# Tuning a minibinder against an ANTAR domain-containing protein

The target is an ANTAR domain-containing protein from Amycolatopsis thailandensis.

Target sequence: MHRPDPSGLIEQAKGMIMLMCTCDAEQAFAALREVSRHTQVTLHDVADVIVASGTRTVLTTVDEDTARRIRREVRLRIFGAFEK

Starting minibinder: MLEYYRRRILRDLREIARRVNRGVRRGSRNRVILRLEEAYEDSDGNVRARISISIRGRTENQPHVIRDEDSYTRAMMAVFSAAALAAAAYRNQ

Modelled complex:
């Protein structure tokens, strides 16, 4: 079975960030772009890590070292907003 | 190590709940309830935590093994993701 459409996964991640950060869609997308820029991975891969973080997928398009880098940036930029 | 992570989990669960329940009436069936059901240190020195996510009488239990900042982040991302998805799925039905 194919993975969900890349833009659908990005929209799902945006919705989650809007809840996580109490922010609008533009701010959520900007956060995704910042993580993507700092980690040198696509928006799709960032969204994939965010949405699938608590589930195990049978599709492993992001290797573990890359996933760790993405998670660290999410912690610093998204979770850090509410850890304080 | 156990007490540090236990306190941190409780604080972060409270914040997650506050965010996912924004605008939901207290007492509503549509509120997401997050609980740290169990936390202990295993023989390897890792923190094992079982966290429940409940909405509309349905409960998901997530066991997590926490040993460092990355595993903690992964655990909290998993809880937050489940809470957010549950809120979205059940409130629109």
């Amino acid at each position: 079975m194919h993975r969900p459409d890349p833009s659908g996964l990005i929209e799902q991640a945006k919705g989650m960030i809007m809840l996580m950060c109490t922010c609008d869609a533009e701010q959520a997308f900007a956060a995704l772009r910042e993580v993507s820029r700092h980690t040198q991975v696509t928006l799709h891969d960032v969204a994939d890590v965010i949405v699938a973080s608590g589930t195990r997928t049978v599709l492993t398009t992001v290797d573990e070292d890359t996933a760790r880098r993405i998670r660290r940036e999410v912690r610093l930029r998204i979770f850090g907003a509410f850890e304080k | 190590m156990l007490e540090y992570y236990r306190r941190r989990i409780l604080r972060d669960l409270r914040e997650i709940a506050r965010r996912v329940n924004r605008g939901v009436r207290r007492g509503s069936r549509n509120r997401v309830i997050l609980r740290l059901e169990e936390a202990y240190e295993d023989s390897d020195g890792n923190v094992r935590a079982r966290i429940s996510i409940s909405i509309r009488g349905r409960t998901e239990n997530q066991p997590h093994v926490i040993r460092d900042e990355d595993s903690y982040t992964r655990a909290m991302m998993a809880v937050f993701s489940a809470a957010a998805l549950a809120a979205a799925a059940y409130r629109n039905q």

All structures and binding effects described here were computed with a model, not measured.

## 1. Y72R + R74L

In the binder's second helix, Y72 had no consistent target contact, while R74 rested against target R71 despite their shared charge. The paired substitution was predicted to reduce affinity sharply. The variant could not be placed reliably on the target, so neither swap could be singled out, and the starting design remained the baseline.

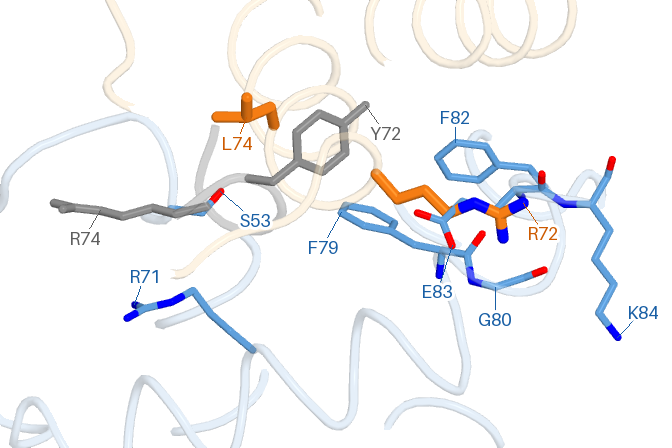
Y72R + R74L overlaid on the baseline pose near target S53, R71 and F79, with old side chains gray, new ones orange and target residues blue. Only one of the repeated predictions is pictured each time, with dashes for its possible hydrogen bonds; only those that persist from model to model count as bonds in the text.

## 2. R19E + L85V

Binder R19, in the first helix, lay against target F82, and binder L85, in the second, met target Q12. The computed binding call was a loss. No dependable pose emerged to show whether the reversed charge or the shorter hydrophobic side chain was responsible.

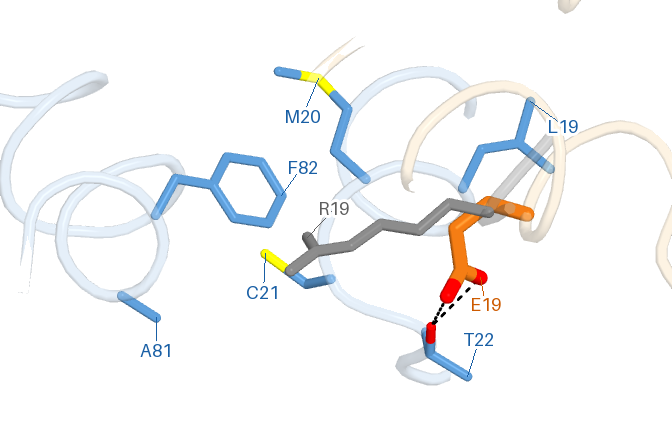
R19E near target M20, C21, T22 and F82.

## 3. R19Q

This swap replaced the binder arginine lying on target F82 with a neutral amide. The variant's predicted affinity was lower than the baseline's. Q19 kept the F82 contact and added a hydrogen bond to target T22, but binder T73 came away from target R71. A new hydrogen bond evidently did not guarantee a better interface overall.

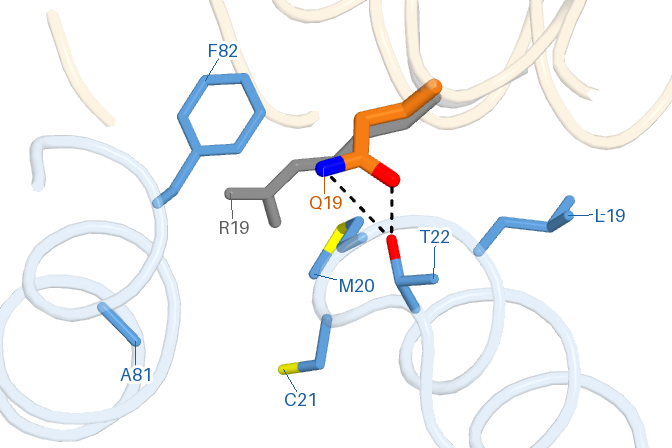
R19Q near target M20, C21, T22 and F82.

## 4. F80R

Binder F80, in the second helix, sat among target M20, F79 and F82. According to the structural model, F80R decreased binding. The arginine still reached M20 and F79 but lost F82. Salt bridges formed from R80 to target E83 and from binder E60 to target R56, yet they probably could not repay the loss of an aromatic ring from a hydrophobic patch.

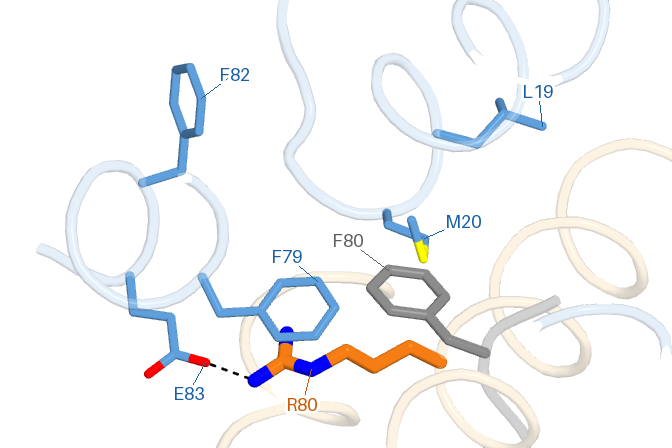
F80R among target M20, F79, F82 and E83.

## 5. T73D + M77S

On the second helix, binder T73 touched target R71, R75 and F79, while binder M77 nestled among target V49, I50, S53, R71, V74 and F79. The double swap greatly reduced predicted affinity and left no trustworthy pose. Serine would fill little of methionine's largely nonpolar site, although the aspartate may also have contributed.

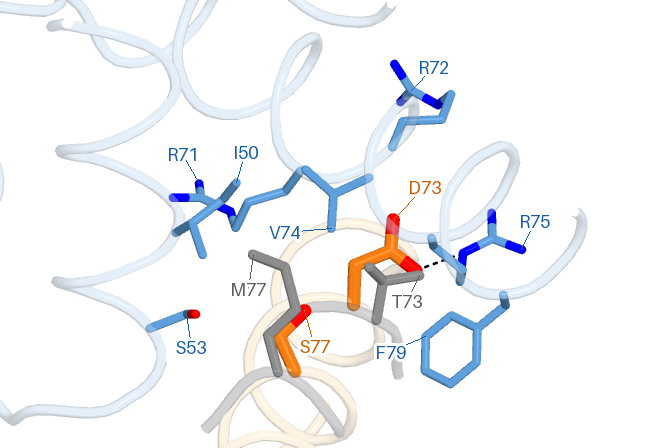
T73D + M77S near target I50, S53, R71, V74, R75 and F79.

## 6. R19Q + Y72L

The swap of binder R19, which lay on target F82, was now paired with one at Y72, which had no stable partner. The predicted binding call was a gain, and this variant became the baseline.

Q19 kept F82 and hydrogen-bonded to target T22 and the backbone of M20 and C21, while L72 only grazed target R75. Binder D12 and E60 gained salt bridges to target R75 and R56, respectively, and binder A84 settled against target M20. Since R19Q alone had fared worse, Y72L made the difference in this pairing, perhaps by letting the helices seat differently.

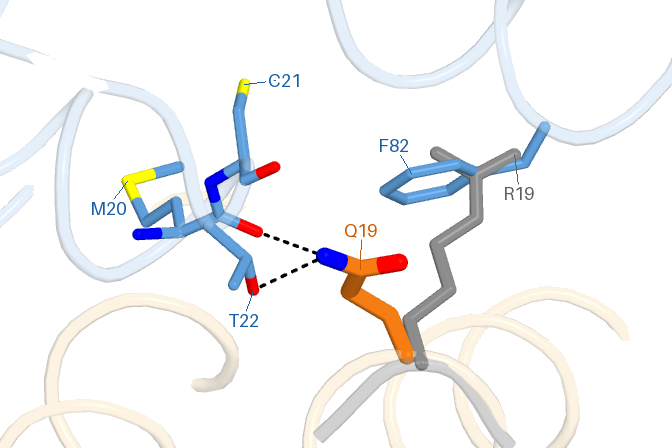
R19Q near target M20, C21, T22 and F82, with the old binder overlaid on the new pose.

## 7. P63Y + T73D

Binder P63, in the third strand, brushed target R56. Binder T73 lay against target R71 and R75 and hydrogen-bonded to the latter. The variant's computed affinity was far below the baseline's, and its pose was uncertain. Aspartate might seem suited to the neighboring arginines, but both variants carrying T73D fared badly, though neither tested it alone.

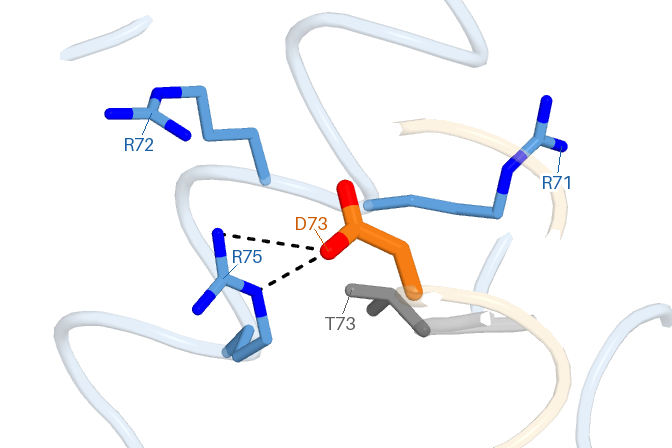
T73D beside target R71, R72 and R75.

## 8. E15R + P63R

Binder E15, in the first helix, made only glancing contact with target F82, as binder P63 did with target R56. In the structural model, the pair increased binding, and both swaps entered the baseline.

R63 formed a backbone hydrogen bond with target R56, plausibly helped by removing proline, which lacks an amide hydrogen and restricts the chain. The gain came even though R15 sat near the like-charged target R75 and binder E60 lost its salt bridge to R56. The credit could not be divided between the swaps.

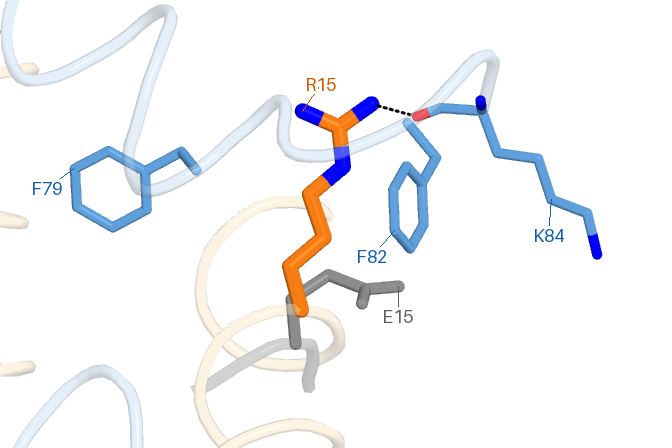
E15R near target F79, F82 and K84.

## 9. R22I + F80M

Binder R22, in a loop, had no lasting contact in this baseline, while binder F80 pressed against target M20, I78 and F79. The substitutions reduced predicted affinity. I22 just reached target T22, and M80 touched target M20, F79 and F82 but not I78. Binder A84 also left target M20. Flexible methionine may have filled the patch less well than a ring, though R22I could share the blame.

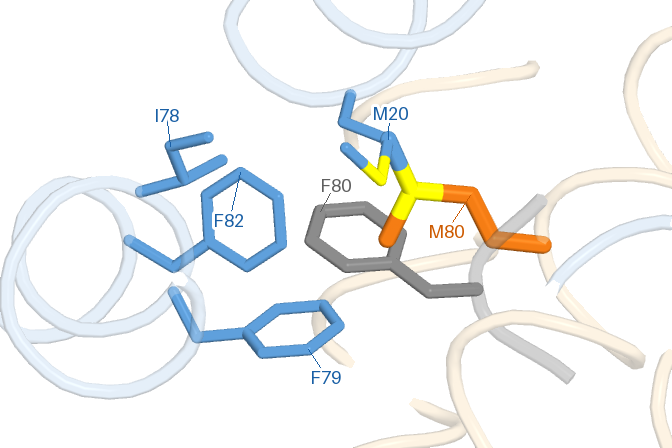
F80M among target M20, I78, F79 and F82.

## 10. R74A + M77Q

Binder R74 leaned on target R71, and binder M77 lay among target I50, S53, R71, V74 and F79. The computed call was a large loss of binding, with no credible pose. Glutamine is close to methionine in size, so burying a polar amide was one possible cost, and stripping away the long side chain at 74 was another.

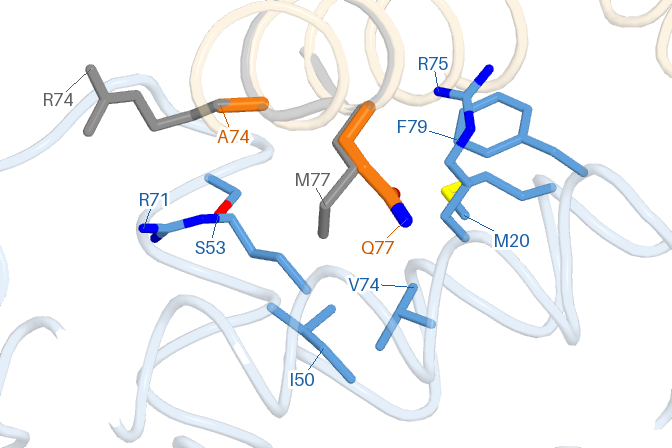
R74A + M77Q overlaid on the baseline pose near target I50, S53, R71, V74 and F79.

## 11. Q62E

Binder Q62, in the third strand, lightly touched target R56. With glutamate there, predicted affinity was much lower than the baseline's. E62 found no steady partner despite the nearby positive charge, and binder A84 lost target M20. These small contact changes did not explain so large a drop.

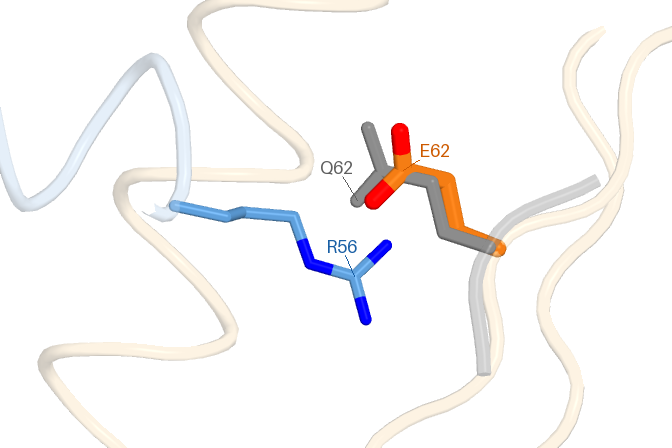
Q62E beside target R56.

## 12. A84E

Binder A84, late in the second helix, was tucked against target L19 and M20. According to the model, A84E decreased binding substantially. The glutamate retained only L19, binder Q19 lost its hydrogen bond to the target C21 backbone, and binder T73 no longer packed against target R75. A larger, charged side chain on this nonpolar surface probably disturbed the fit well beyond its own site.

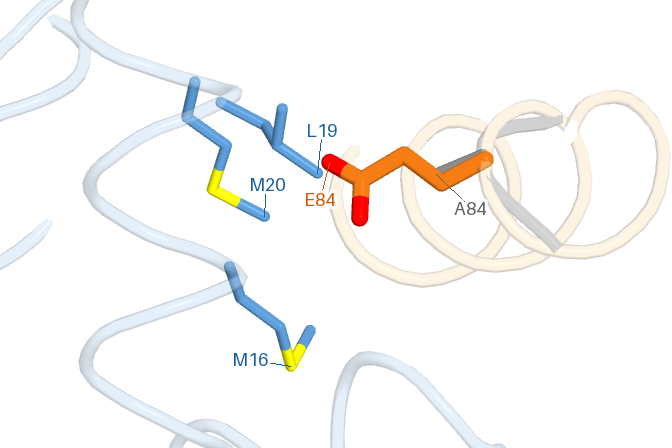
A84E near target M16, L19 and M20, with the old binder overlaid on the new pose.

## 13. Q62Y + R74Q

Binder Q62 skimmed target R56, and binder R74 lay on the similarly charged target R71. Together, the substitutions were predicted to reduce affinity steeply. Y62 made no consistent contact, while Q74 stayed against R71. Removing an apparent charge repulsion therefore brought no net benefit in this pairing, and the contacts left the loss unexplained.

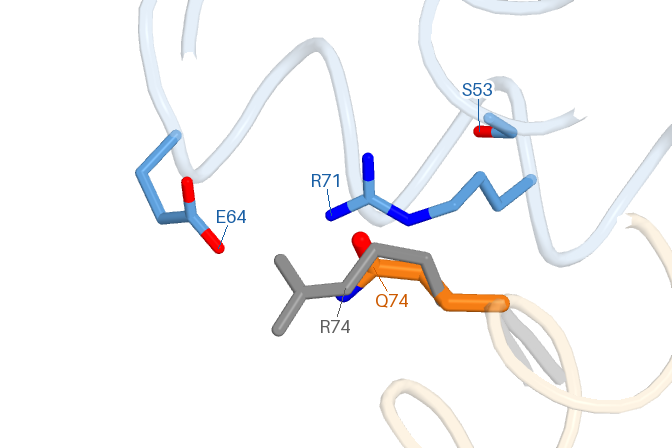
R74Q near target S53, E64 and R71.

## 14. L72F

Binder L72 sat at the edge of the interface, just touching target R75. The predicted binding call for phenylalanine was a large loss. F72 had no stable target contact. Binder Q19 and T73 lost hydrogen bonds to target C21 and R75, respectively, and binder A84 slipped off target M20. As with the original tyrosine, an aromatic ring here may have altered how the binder sat.

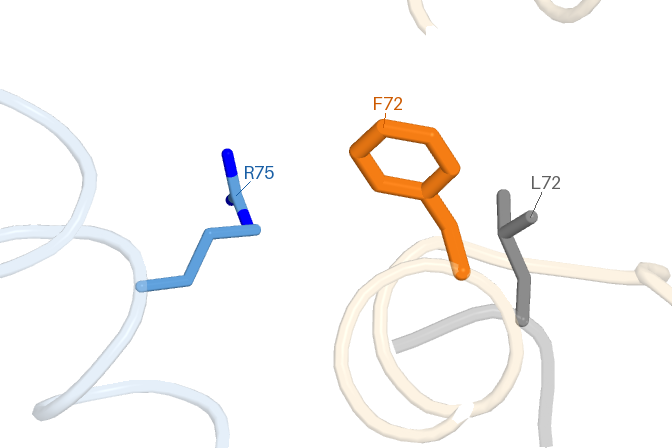
L72F beside target R75.

## 15. M76Q + M77Y

Binder M76 touched target F79, and its neighbor M77 occupied the site lined by target I50, S53, R71, V74 and F79. The variant's modelled affinity was far lower than the baseline's. Q76 kept F79, but Y77 lost I50 and R71, and binder H64 parted from target R56. A rigid ring probably could not follow the site's contours as methionine did, although M76Q was not tested separately.

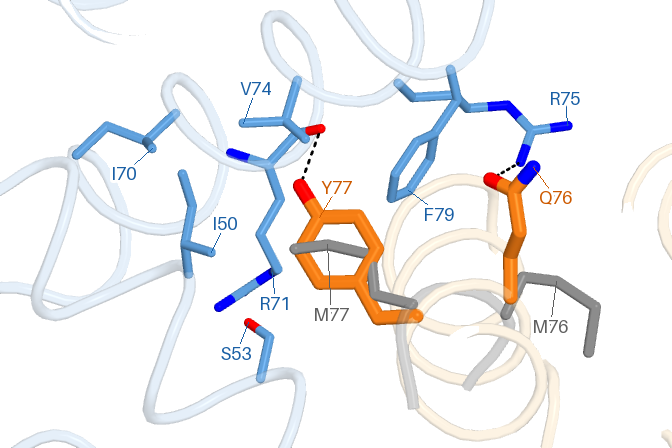
M76Q + M77Y near target I50, S53, R71, V74 and F79.

## 16. Q19R + R63P

These swaps restored two starting residues. Binder Q19 had hydrogen-bonded to the backbone of target M20 and C21, and binder R63 had made a backbone hydrogen bond with target R56. The model predicted a large decrease in binding. R19 merely rested on C21, and P63 only brushed R56. Losing polar anchors at both sites was the likely cause, with their shares unknown.

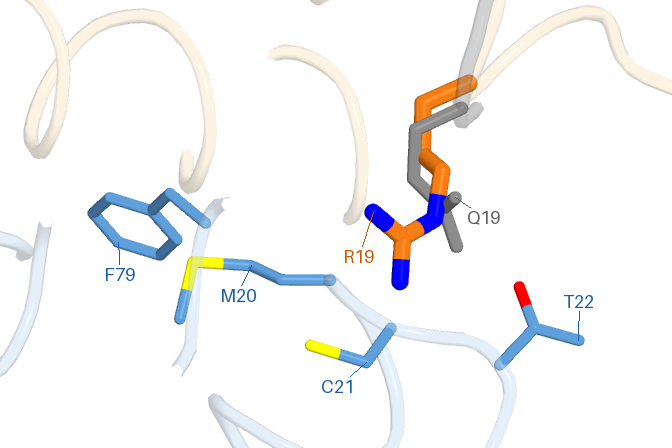
Q19R near target M20, C21, T22 and F79.

## 17. S81Y

Binder S81, in the second helix, lay against target G54. The S81Y substitution greatly enhanced predicted affinity and was carried into the baseline. Tyrosine kept G54 and extended to target M16, M20 and T55, while binder R74 gained contact with target S53. Glycine has no side chain, so the ring probably filled space beside it that serine had left empty, covering the nonpolar methionines as well.

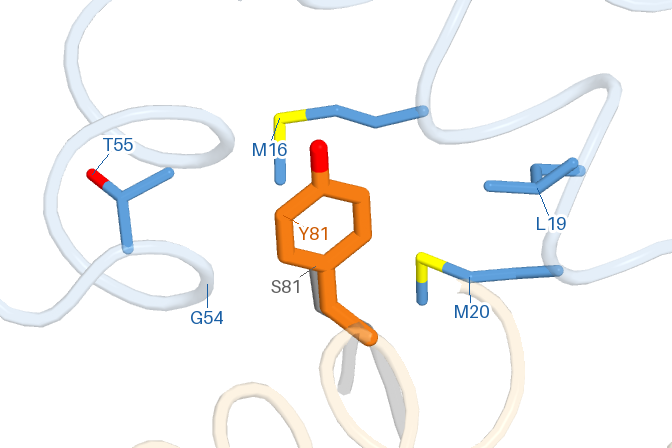
S81Y among target M16, L19, M20, G54 and T55.

## 18. Q19R + L72Y

Binder Q19 touched target C21 and F82 and hydrogen-bonded to target T22 and the M20 and C21 backbone. Binder L72 grazed target R75. The computed binding call for reverting both was a loss.

R19 kept the packing but only the hydrogen bond to C21, and Y72 had no steady partner. Binder M77 gained target F79, but binder I16 and M76 lost it, and the salt bridge from binder D12 to target R75 broke. The Q19 and L72 pairing thus appeared to remain useful with Y81 present.

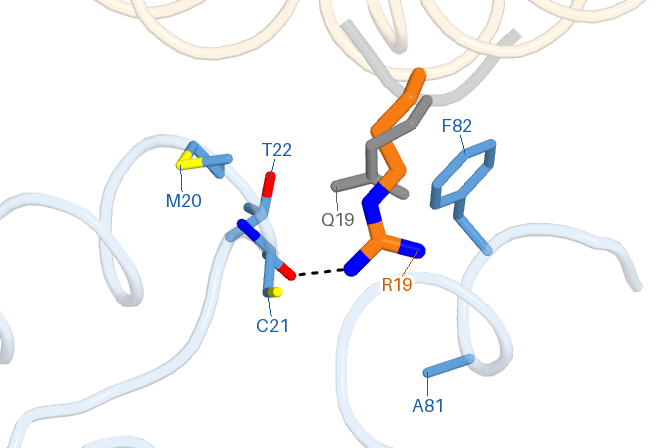
Q19R near target M20, C21, T22 and F82.

## 19. A84I + L85M

Binder A84 sat against target L19 and M20, and binder L85 barely reached target L19. The variant's predicted affinity was lower than the baseline's. I84 kept both partners, M85 had none, and binder Q19 lost its hydrogen bond to the target C21 backbone. That bond had also vanished with A84E, suggesting that bulk at 84 nudged the binder away, though L85M may have contributed.

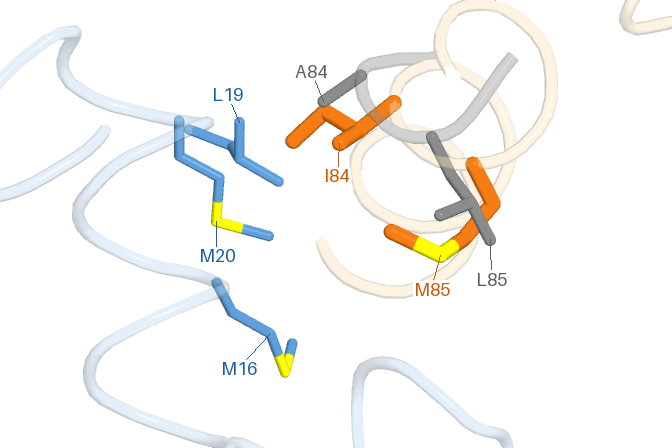
A84I + L85M near target M16, L19 and M20.

## What the target wants from a binder

The best design was variant 17, carrying E15R + R19Q + P63R + Y72L + S81Y. It had a confidently modelled interface and far better predicted binding than the start.

Final minibinder: MLEYYRRRILRDLRRIARQVNRGVRRGSRNRVILRLEEAYEDSDGNVRARISISIRGRTENQRHVIRDEDSLTRAMMAVFYAAALAAAAYRNQ

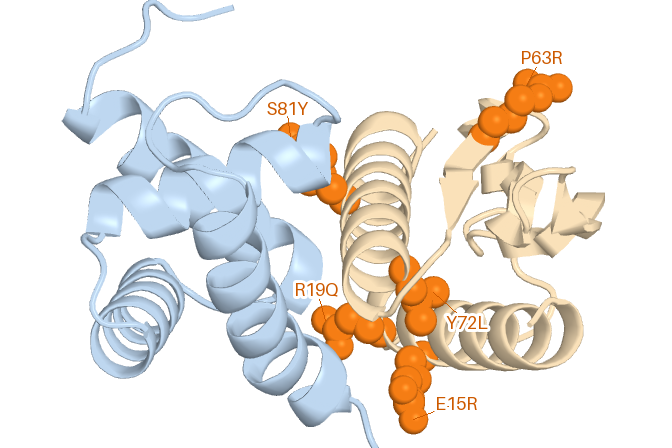
The final complex, with the target pale blue, the binder pale orange and side chains that differ from the start as orange spheres.

The predictions favored a largely hydrophobic face on the binder's second helix. This meant a flexible methionine at 77 against target I50 and V74, an aromatic ring at 80 against target M20, I78, F79 and F82, and a small alanine at 84 against target L19 and M20. The clearest single gain came from tyrosine at 81, spanning target M16, M20, G54 and T55.

Around that core, the model favored polar anchors. Binder Q19, when paired with L72, bonded to the target from M20 to T22, and binder R63 made a backbone bond with target R56. Binder R15, introduced alongside R63, ended in a salt bridge with target E83. Binder D12 and E69 paired with target R75, and binder D70 with target R71, although these acidic residues were never varied.

The predictions argued against charge at binder positions 80 and 84, glutamate at 62 and an aromatic ring at 72. Less directly, since the evidence came from paired swaps, they discouraged extra bulk at 84 and replacing T73, R74 or M77. Even beside the target's arginines, adding an acid or removing a positive charge was no reliable route to better predicted binding.